A glutamate sits on a helix of the target, a rhodanese domain-containing protein from Helicobacter, its negative charge set among leucine, isoleucine and tyrosine side chains. The binder modelled against this site is a nanobody of 121 residues.

Target sequence: MQLKGKNNLSLATPIYATDLDESFCIIDMRYPEDYEICHIHNSHQLNNPYDIYALAKKHPDKKCVLVCYSGHMASILGTELVQEGLENIYFYDDEFATLENANIQLITK

Starting binder: DVQLVESGGGLVQPGGSLRLSCAASGFTSGIYEMGWFRQAPGKEREFIGSIYVWFGRTFYAVSEKGRFTISRDNSKNTLYLQMNSLRPEDTAVYYCAAAVLLPYSGDKEYWGQGTLVTVSS

Predicted structure:
Amino acid sequence: MQLKGKNNLSLATPIYATDLDESFCIIDMRYPEDYEICHIHNSHQLNNPYDIYALAKKHPDKKCVLVCYSGHMASILGTELVQEGLENIYFYDDEFATLENANIQLITK
Amino acid sequence: DVQLVESGGGLVQPGGSLRLSCAASGFTSGIYEMGWFRQAPGKEREFIGSIYVWFGRTFYAVSEKGRFTISRDNSKNTLYLQMNSLRPEDTAVYYCAAAVLLPYSGDKEYWGQGTLVTVSS
Repeated sequence: MQLKGKNNLSLATPIYATDLDESFCIIDMRYPEDYEICHIHNSHQLNNPYDIYALAKKHPDKKCVLVCYSGHMASILGTELVQEGLENIYFYDDEFATLENANIQLITK
Repeated sequence: DVQLVESGGGLVQPGGSLRLSCAASGFTSGIYEMGWFRQAPGKEREFIGSIYVWFGRTFYAVSEKGRFTISRDNSKNTLYLQMNSLRPEDTAVYYCAAAVLLPYSGDKEYWGQGTLVTVSS
């Protein structure tokens, strides 16, 4: 539920397991402990919105995909990043555990 | 315990100004949006405006054309509502609200107790 009484969808573009590619700029917003246990190969663990903005801005030619536990936090930050002028923002619109179904490499501890 | 506490309400003359505060405490998960609402007697609760916590972008209800300003003190986790050029129709209970993102579920809304603003001669 949003405070504005609005039912807005995210301004960022949802992305799903079948569309993921390891060449994207993948940003894992989860806690470092969970990232260490299991994460997408070549993903960046960042949970500070300002650091995420800086990384996404540095790679304007790549799809920057926000990944969190359930997609919800990523969708909200995705909206804010698009409002700040970024055009390459995507979010993984599913639970983190479903990444086992994606055609990407997961690094496990 | 999670708590939102409004303050600064009271009696003010028409044309006057008032600044409301909302102190947020006890939040273990991140607040991502805070906002102000009001409810006048016999009316539905009305959205005034909100602020996104991360980048500070504000949104206002169309009806609140420039008289009210929302701001937030990041260091104190405190939301403010500056109200200027007050009118008798601004008389209402003013509520602070916060949206909190929970790691494995959707967001949850928290509400303060409200603070009464009376605009009268």

That glutamate is target E80. Numbering runs sequentially along each chain, not by an antibody scheme. Every structure here is modelled, and every binding outcome is a prediction rather than a measurement. Each candidate makes one edit to the parent, the best binder so far.

## Candidate 1: Y52R

Should the Y52R variant bind the target worse than the starting binder?

Result: No, it is predicted to bind better. In CDR2, binder Y52 rests against target E80. Arginine keeps that contact and adds a salt bridge, so charge pairing probably explains the gain. Elsewhere, binder R57 gains a hydrogen bond to target Q83 and binder L101 reaches target I76, while binder F55 loses its backbone hydrogen bond to E80. Y52R is carried forward.

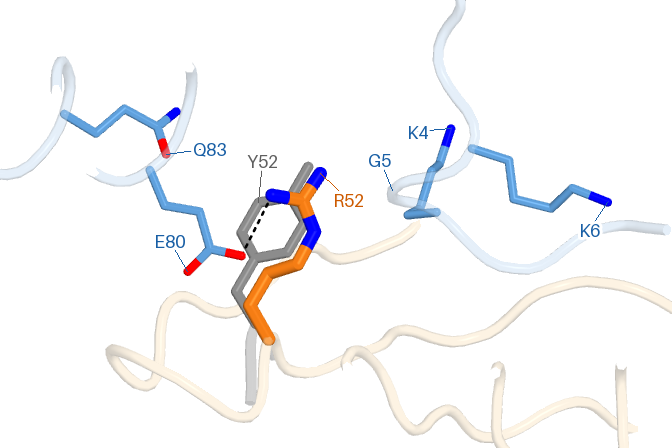
Y52R is shown with the old side chain in gray, the new one in orange, and target K4, G5, K6, E80 and Q83 in blue. Each close-up shows one of several predicted models, with close polar atoms joined by dashes; some don't hold up in repeat predictions, and the text doesn't count them.

## Candidate 2: F55H

Would F55H leave the binder binding any differently from the parent?

Result: Yes, far more weakly, by prediction. Binder F55, in CDR2, lies against target P49, Y50, E80, L81 and E84. The histidine variant cannot be placed reliably, so its contacts are unknown. A smaller, more polar ring probably suits this partly hydrophobic patch poorly. F55 stays.

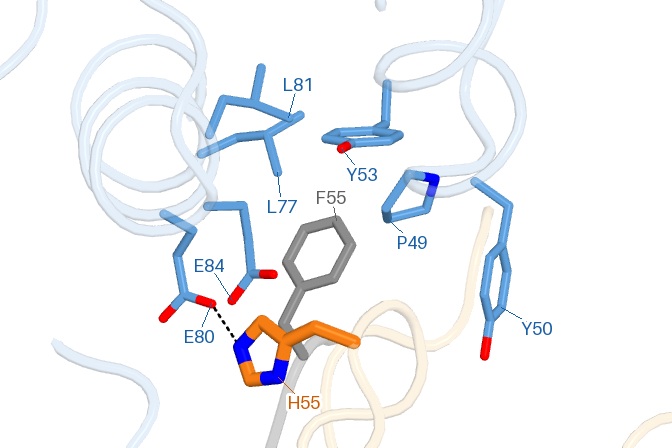
F55H is shown with target P49, Y50, E80, L81 and their neighbours.

## Candidate 3: W54Y

Suppose W54Y is introduced. What happens to binding?

Result: It is expected to weaken greatly. Binder W54, in CDR2, covers target P49, I76, L77 and E80 and makes a backbone hydrogen bond to target Y50. Tyrosine loses I76 and that bond, suggesting that one ring cannot fill the space of two. Binder R52 also loses its salt bridge, and binder R57 a hydrogen bond to target Q83. W54 stays.

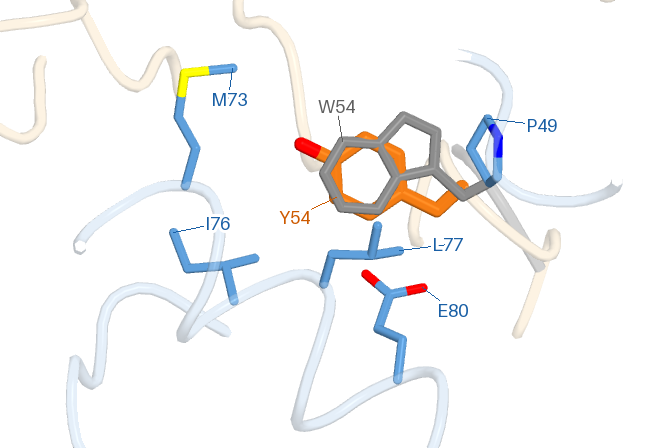
W54Y is shown with target P49, M73, I76, L77 and E80.

## Candidate 4: S105T

What verdict would you give S105T?

Result: Neutral; predicted binding is flat. Binder S105, in CDR3, only grazes target S70, and threonine only grazes target H72. The added methyl group seems to find little to do, and the parent stands.

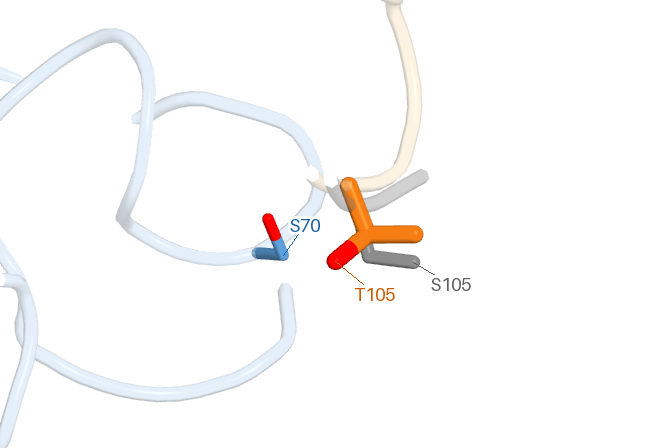
S105T is shown beside target S70.

## Candidate 5: W54M

Would W54M be worth keeping?

Result: No, predicted binding falls steeply. No dependable model of the complex emerges. Methionine is hydrophobic, but its flexible chain presumably cannot replace the broad, flat ring that meets target P49, I76 and L77.

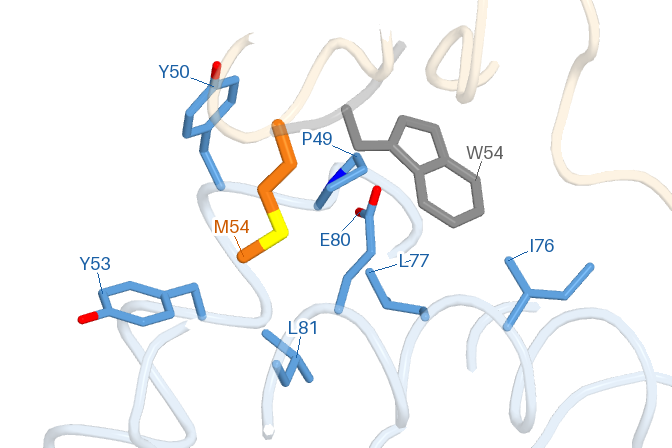
W54M is shown with target P49, I76, L77, E80 and their neighbours.

## Candidate 6: R57S

How does the R57S variant bind compared with the parent?

Result: It is predicted to bind more weakly. Binder R57, in CDR2, lies along target Q83, hydrogen-bonds to its backbone and side chain, and forms a salt bridge with target E84. Serine keeps only hydrogen bonding to Q83, probably lacking the reach and charge for the rest. R57 stays.

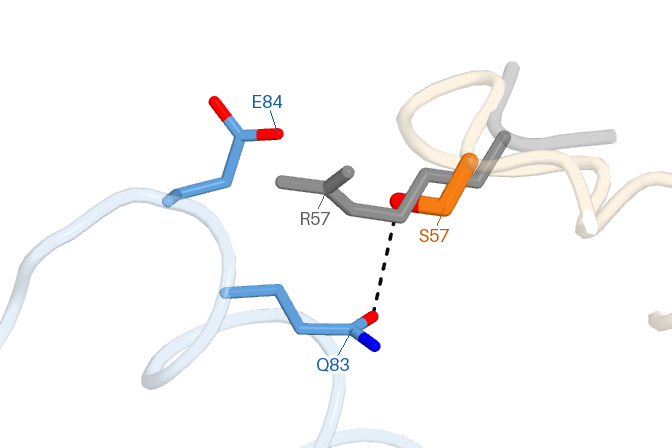
R57S is shown with target Q83 and E84.

## Candidate 7: R57Q

Should the R57Q variant bind worse than the parent?

Result: Yes, it is expected to bind worse. Glutamine is longer than serine and rests against target Q83, but makes neither the hydrogen bonds nor the salt bridge to target E84. Both neutral replacements lose that bridge, which suggests that the charge matters. The edit is dropped.

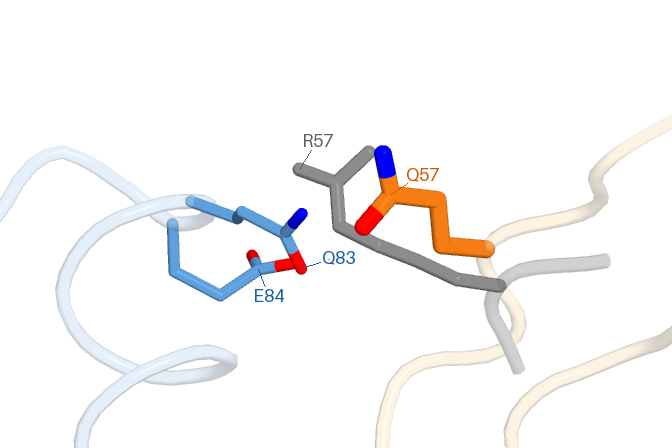
R57Q is shown with target Q83 and E84.

## Candidate 8: R52H

Would R52H make any difference to binding?

Result: Yes, computed binding is weaker. Histidine still touches target E80, but a hydrogen bond replaces the salt bridge, and binder R57 loses a hydrogen bond to target Q83. A mostly neutral ring seems a poorer partner for the carboxylate. R52 stays.

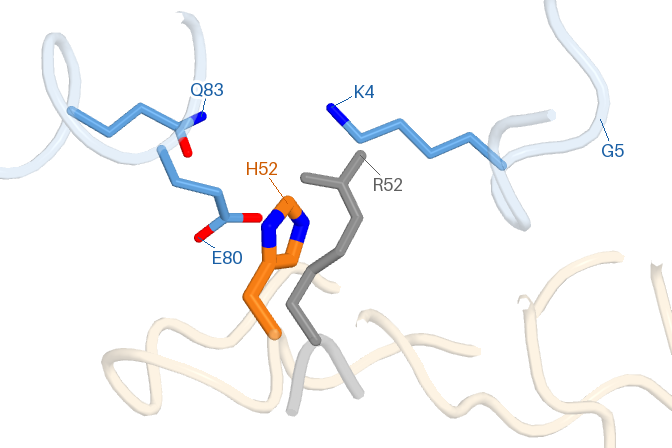
R52H is shown with target K4, G5, E80 and Q83.

## Candidate 9: W54H

Suppose the binder takes W54H. What happens to binding?

Result: It is predicted to weaken. Histidine meets target P49 and Y50 and keeps the backbone hydrogen bond, but leaves target I76, L77 and E80. Binder R52 trades its salt bridge for a hydrogen bond to target Q83, while binder R57 loses one there. Holding on to Y50 may explain why the loss is milder than with tyrosine or methionine. W54 stays.

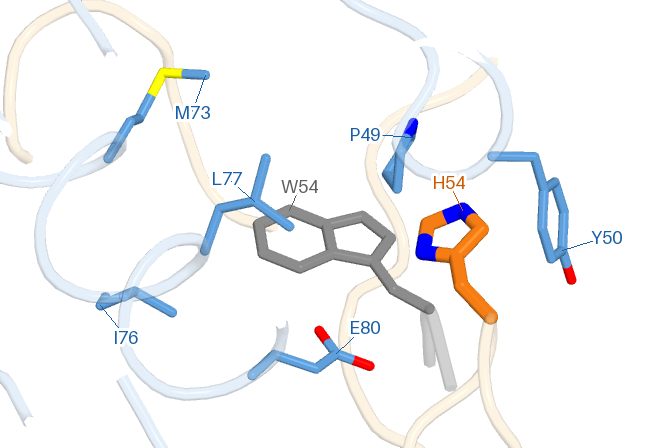
W54H is shown with target P49, Y50, M73, I76, L77 and E80.

## Candidate 10: S105H

What is your verdict on S105H?

Result: Neutral; modelled binding holds level. Histidine brushes target H72 as well as S70, and binder G106 gains a backbone hydrogen bond to H72. These additions bring no evident benefit, so the parent stands.

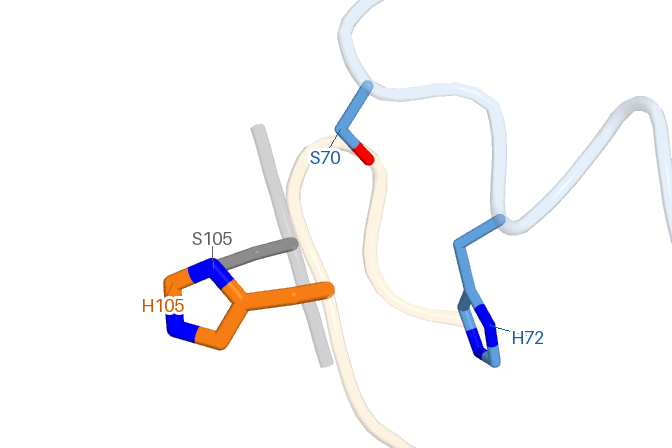
S105H is shown with target S70 and H72.

## Candidate 11: F55N

If F55N were adopted, would it be worth keeping?

Result: No, predicted binding declines sharply. As with histidine here, the binder's placement is too uncertain to read contacts from. Both results suggest that the patch around target P49, Y50 and L81 favors a large nonpolar side chain.

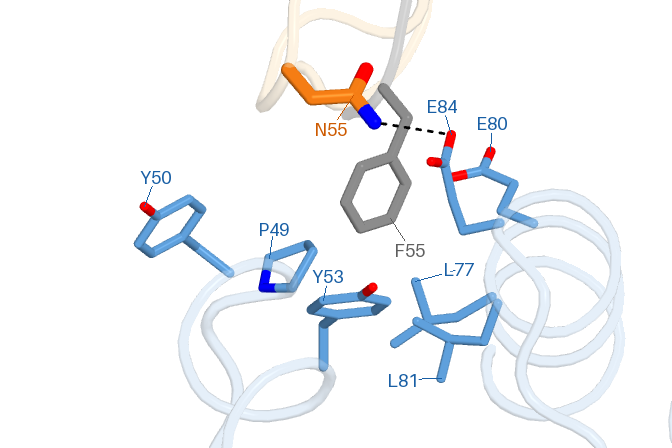
F55N is shown with target P49, Y50, E80, L81 and their neighbours.

## Candidate 12: S105L

How does the S105L variant compare with the parent?

Result: It is expected to bind more weakly. Serine's light touch on target S70 goes, and leucine finds no lasting contact. So small a change does not explain the decline, though this position may prefer polar residues such as serine, threonine and histidine. S105 stays.

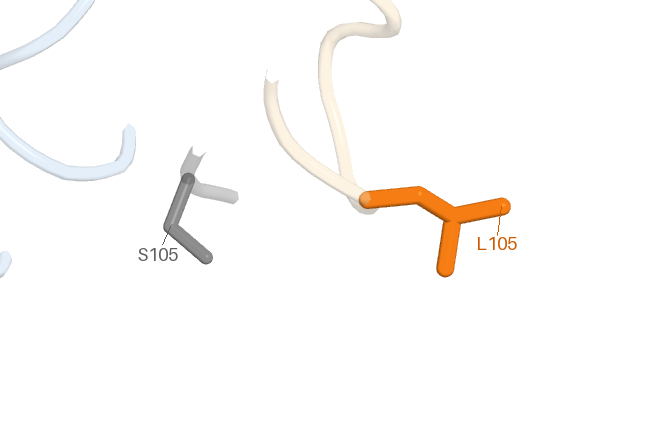
S105L is shown with the old binder laid onto the new pose and no target residue close enough to draw.

## Candidate 13: E109N

Should the E109N variant bind worse than the parent?

Result: No, the prediction is about the same. In the parent, CDR3 residue E109 hydrogen-bonds to the backbone of target Q2, whereas asparagine merely skims target M1 and Q2. That bond at the end of the target chain apparently contributes little. The parent stands.

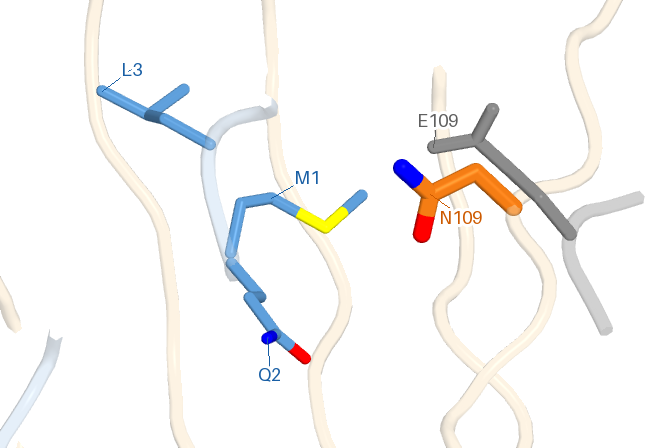
E109N is shown with target M1, Q2 and L3.

## Candidate 14: P103M

Would P103M change how well the binder binds?

Result: No, computed binding is essentially unchanged. Binder P103, in CDR3, sits against target Y69, and methionine also reaches target Y31 and M73. Binder D107 gains a salt bridge with target K6, while binder R57 loses a hydrogen bond to target Q83. The contacts do not explain why the wider footprint brings no gain. P103 stays.

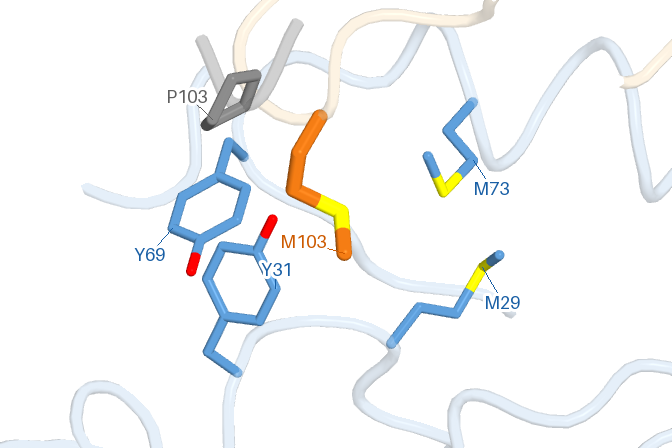
P103M is shown with target M29, Y31, Y69 and M73.

## Candidate 15: Y104K

Suppose Y104K is introduced. What happens to binding?

Result: It is predicted to improve. Binder Y104, in CDR3, leans on target Y69 and makes a backbone hydrogen bond to target S70. Lysine gives up that bond, lies against target Y31 and Y69, and forms a salt bridge with target D34. Its hydrocarbon stem probably suits the rings while its charged tip meets the acid. The binder also shifts: its P103 and D107 gain contact with target M73 and H72 respectively, and its F37 leaves target L3. Y104K is carried forward.

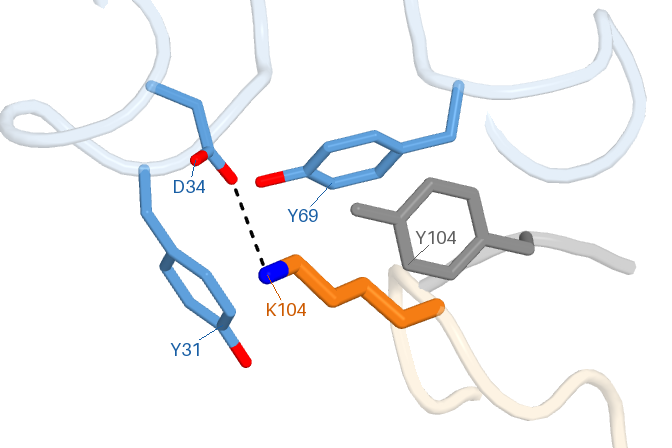
Y104K is shown with target Y31, D34 and Y69.

## Candidate 16: A99L

What verdict would you give A99L?

Result: Favorable; predicted binding goes up. In the parent, CDR3 residue A99 has no consistent contact, whereas the longer leucine reaches target K4. The binder resettles, its Y32 now touching and hydrogen-bonding to target E80 and its E33 meeting target L3. The gain may come from filling space, from the shift, or from both. A99L is carried forward.

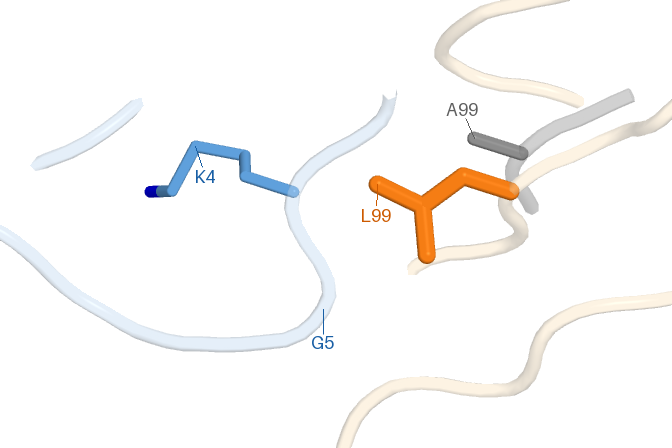
A99L is shown with target K4 and G5.

## Candidate 17: L101Y

Would L101Y be worth keeping?

Result: No, modelled binding drops greatly. Binder L101, in CDR3, nestles against target M73 and I76, but tyrosine keeps only M73. Binder Y32 loses its hold on target E80 and, along with binder W54, now touches M73. At target M1, binder E109 gains contact and binder F47 loses it. The bulkier ring probably fits poorly and disturbs its neighbours.

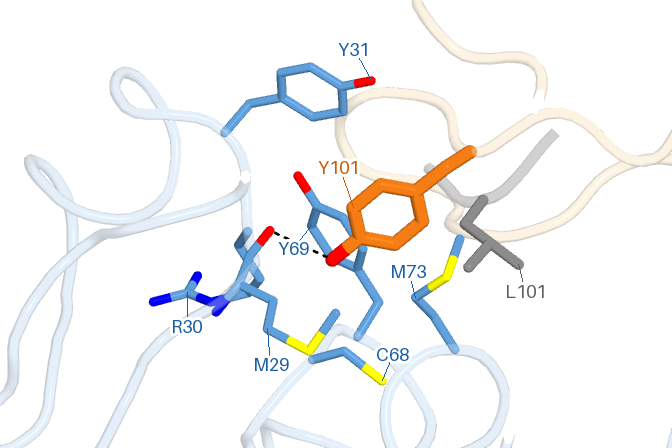
L101Y is shown with the old binder laid onto the new pose, near target M29, R30, Y31, C68, Y69 and M73.

## What the predictions favor

The best design is Y52R+A99L+Y104K. It is predicted to bind far better than the starting binder, and its interface is modelled with confidence.

Final binder: DVQLVESGGGLVQPGGSLRLSCAASGFTSGIYEMGWFRQAPGKEREFIGSIRVWFGRTFYAVSEKGRFTISRDNSKNTLYLQMNSLRPEDTAVYYCAALVLLPKSGDKEYWGQGTLVTVSS

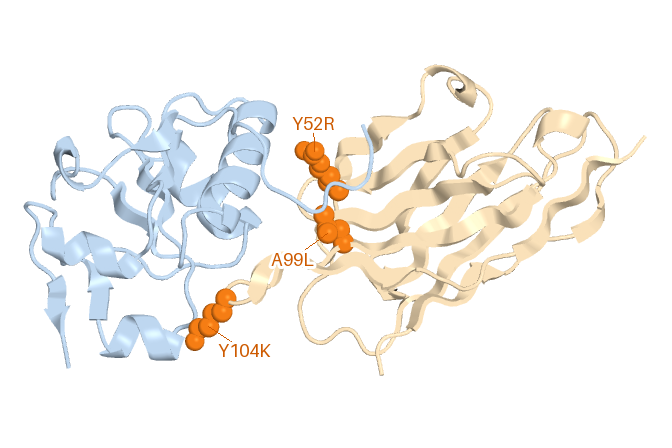
The whole final complex is shown with the target pale blue, the binder pale orange, and side chains that differ from the start as orange spheres.

The predictions favor a hydrophobic centre on the target's helices. Binder W54 and F55 supply large rings over target P49, Y50, I76, L77 and L81, while binder L101 supplies a compact aliphatic side chain against target M73 and I76.

Around that centre, they favor long, positively charged side chains facing acids: binder R52 with target E80, binder R57 with target E84, and binder K104 with target D34. Leucine is preferred to alanine at binder position 99, beside target K4. Binder positions 103 and 109 tolerate the edits tried, and 105 tolerates the polar ones, all without benefit.

The changes to avoid, on these predictions, are smaller or more polar side chains at binder positions 54 and 55, loss of positive charge at 52 or 57, tyrosine at 101, and leucine at 105.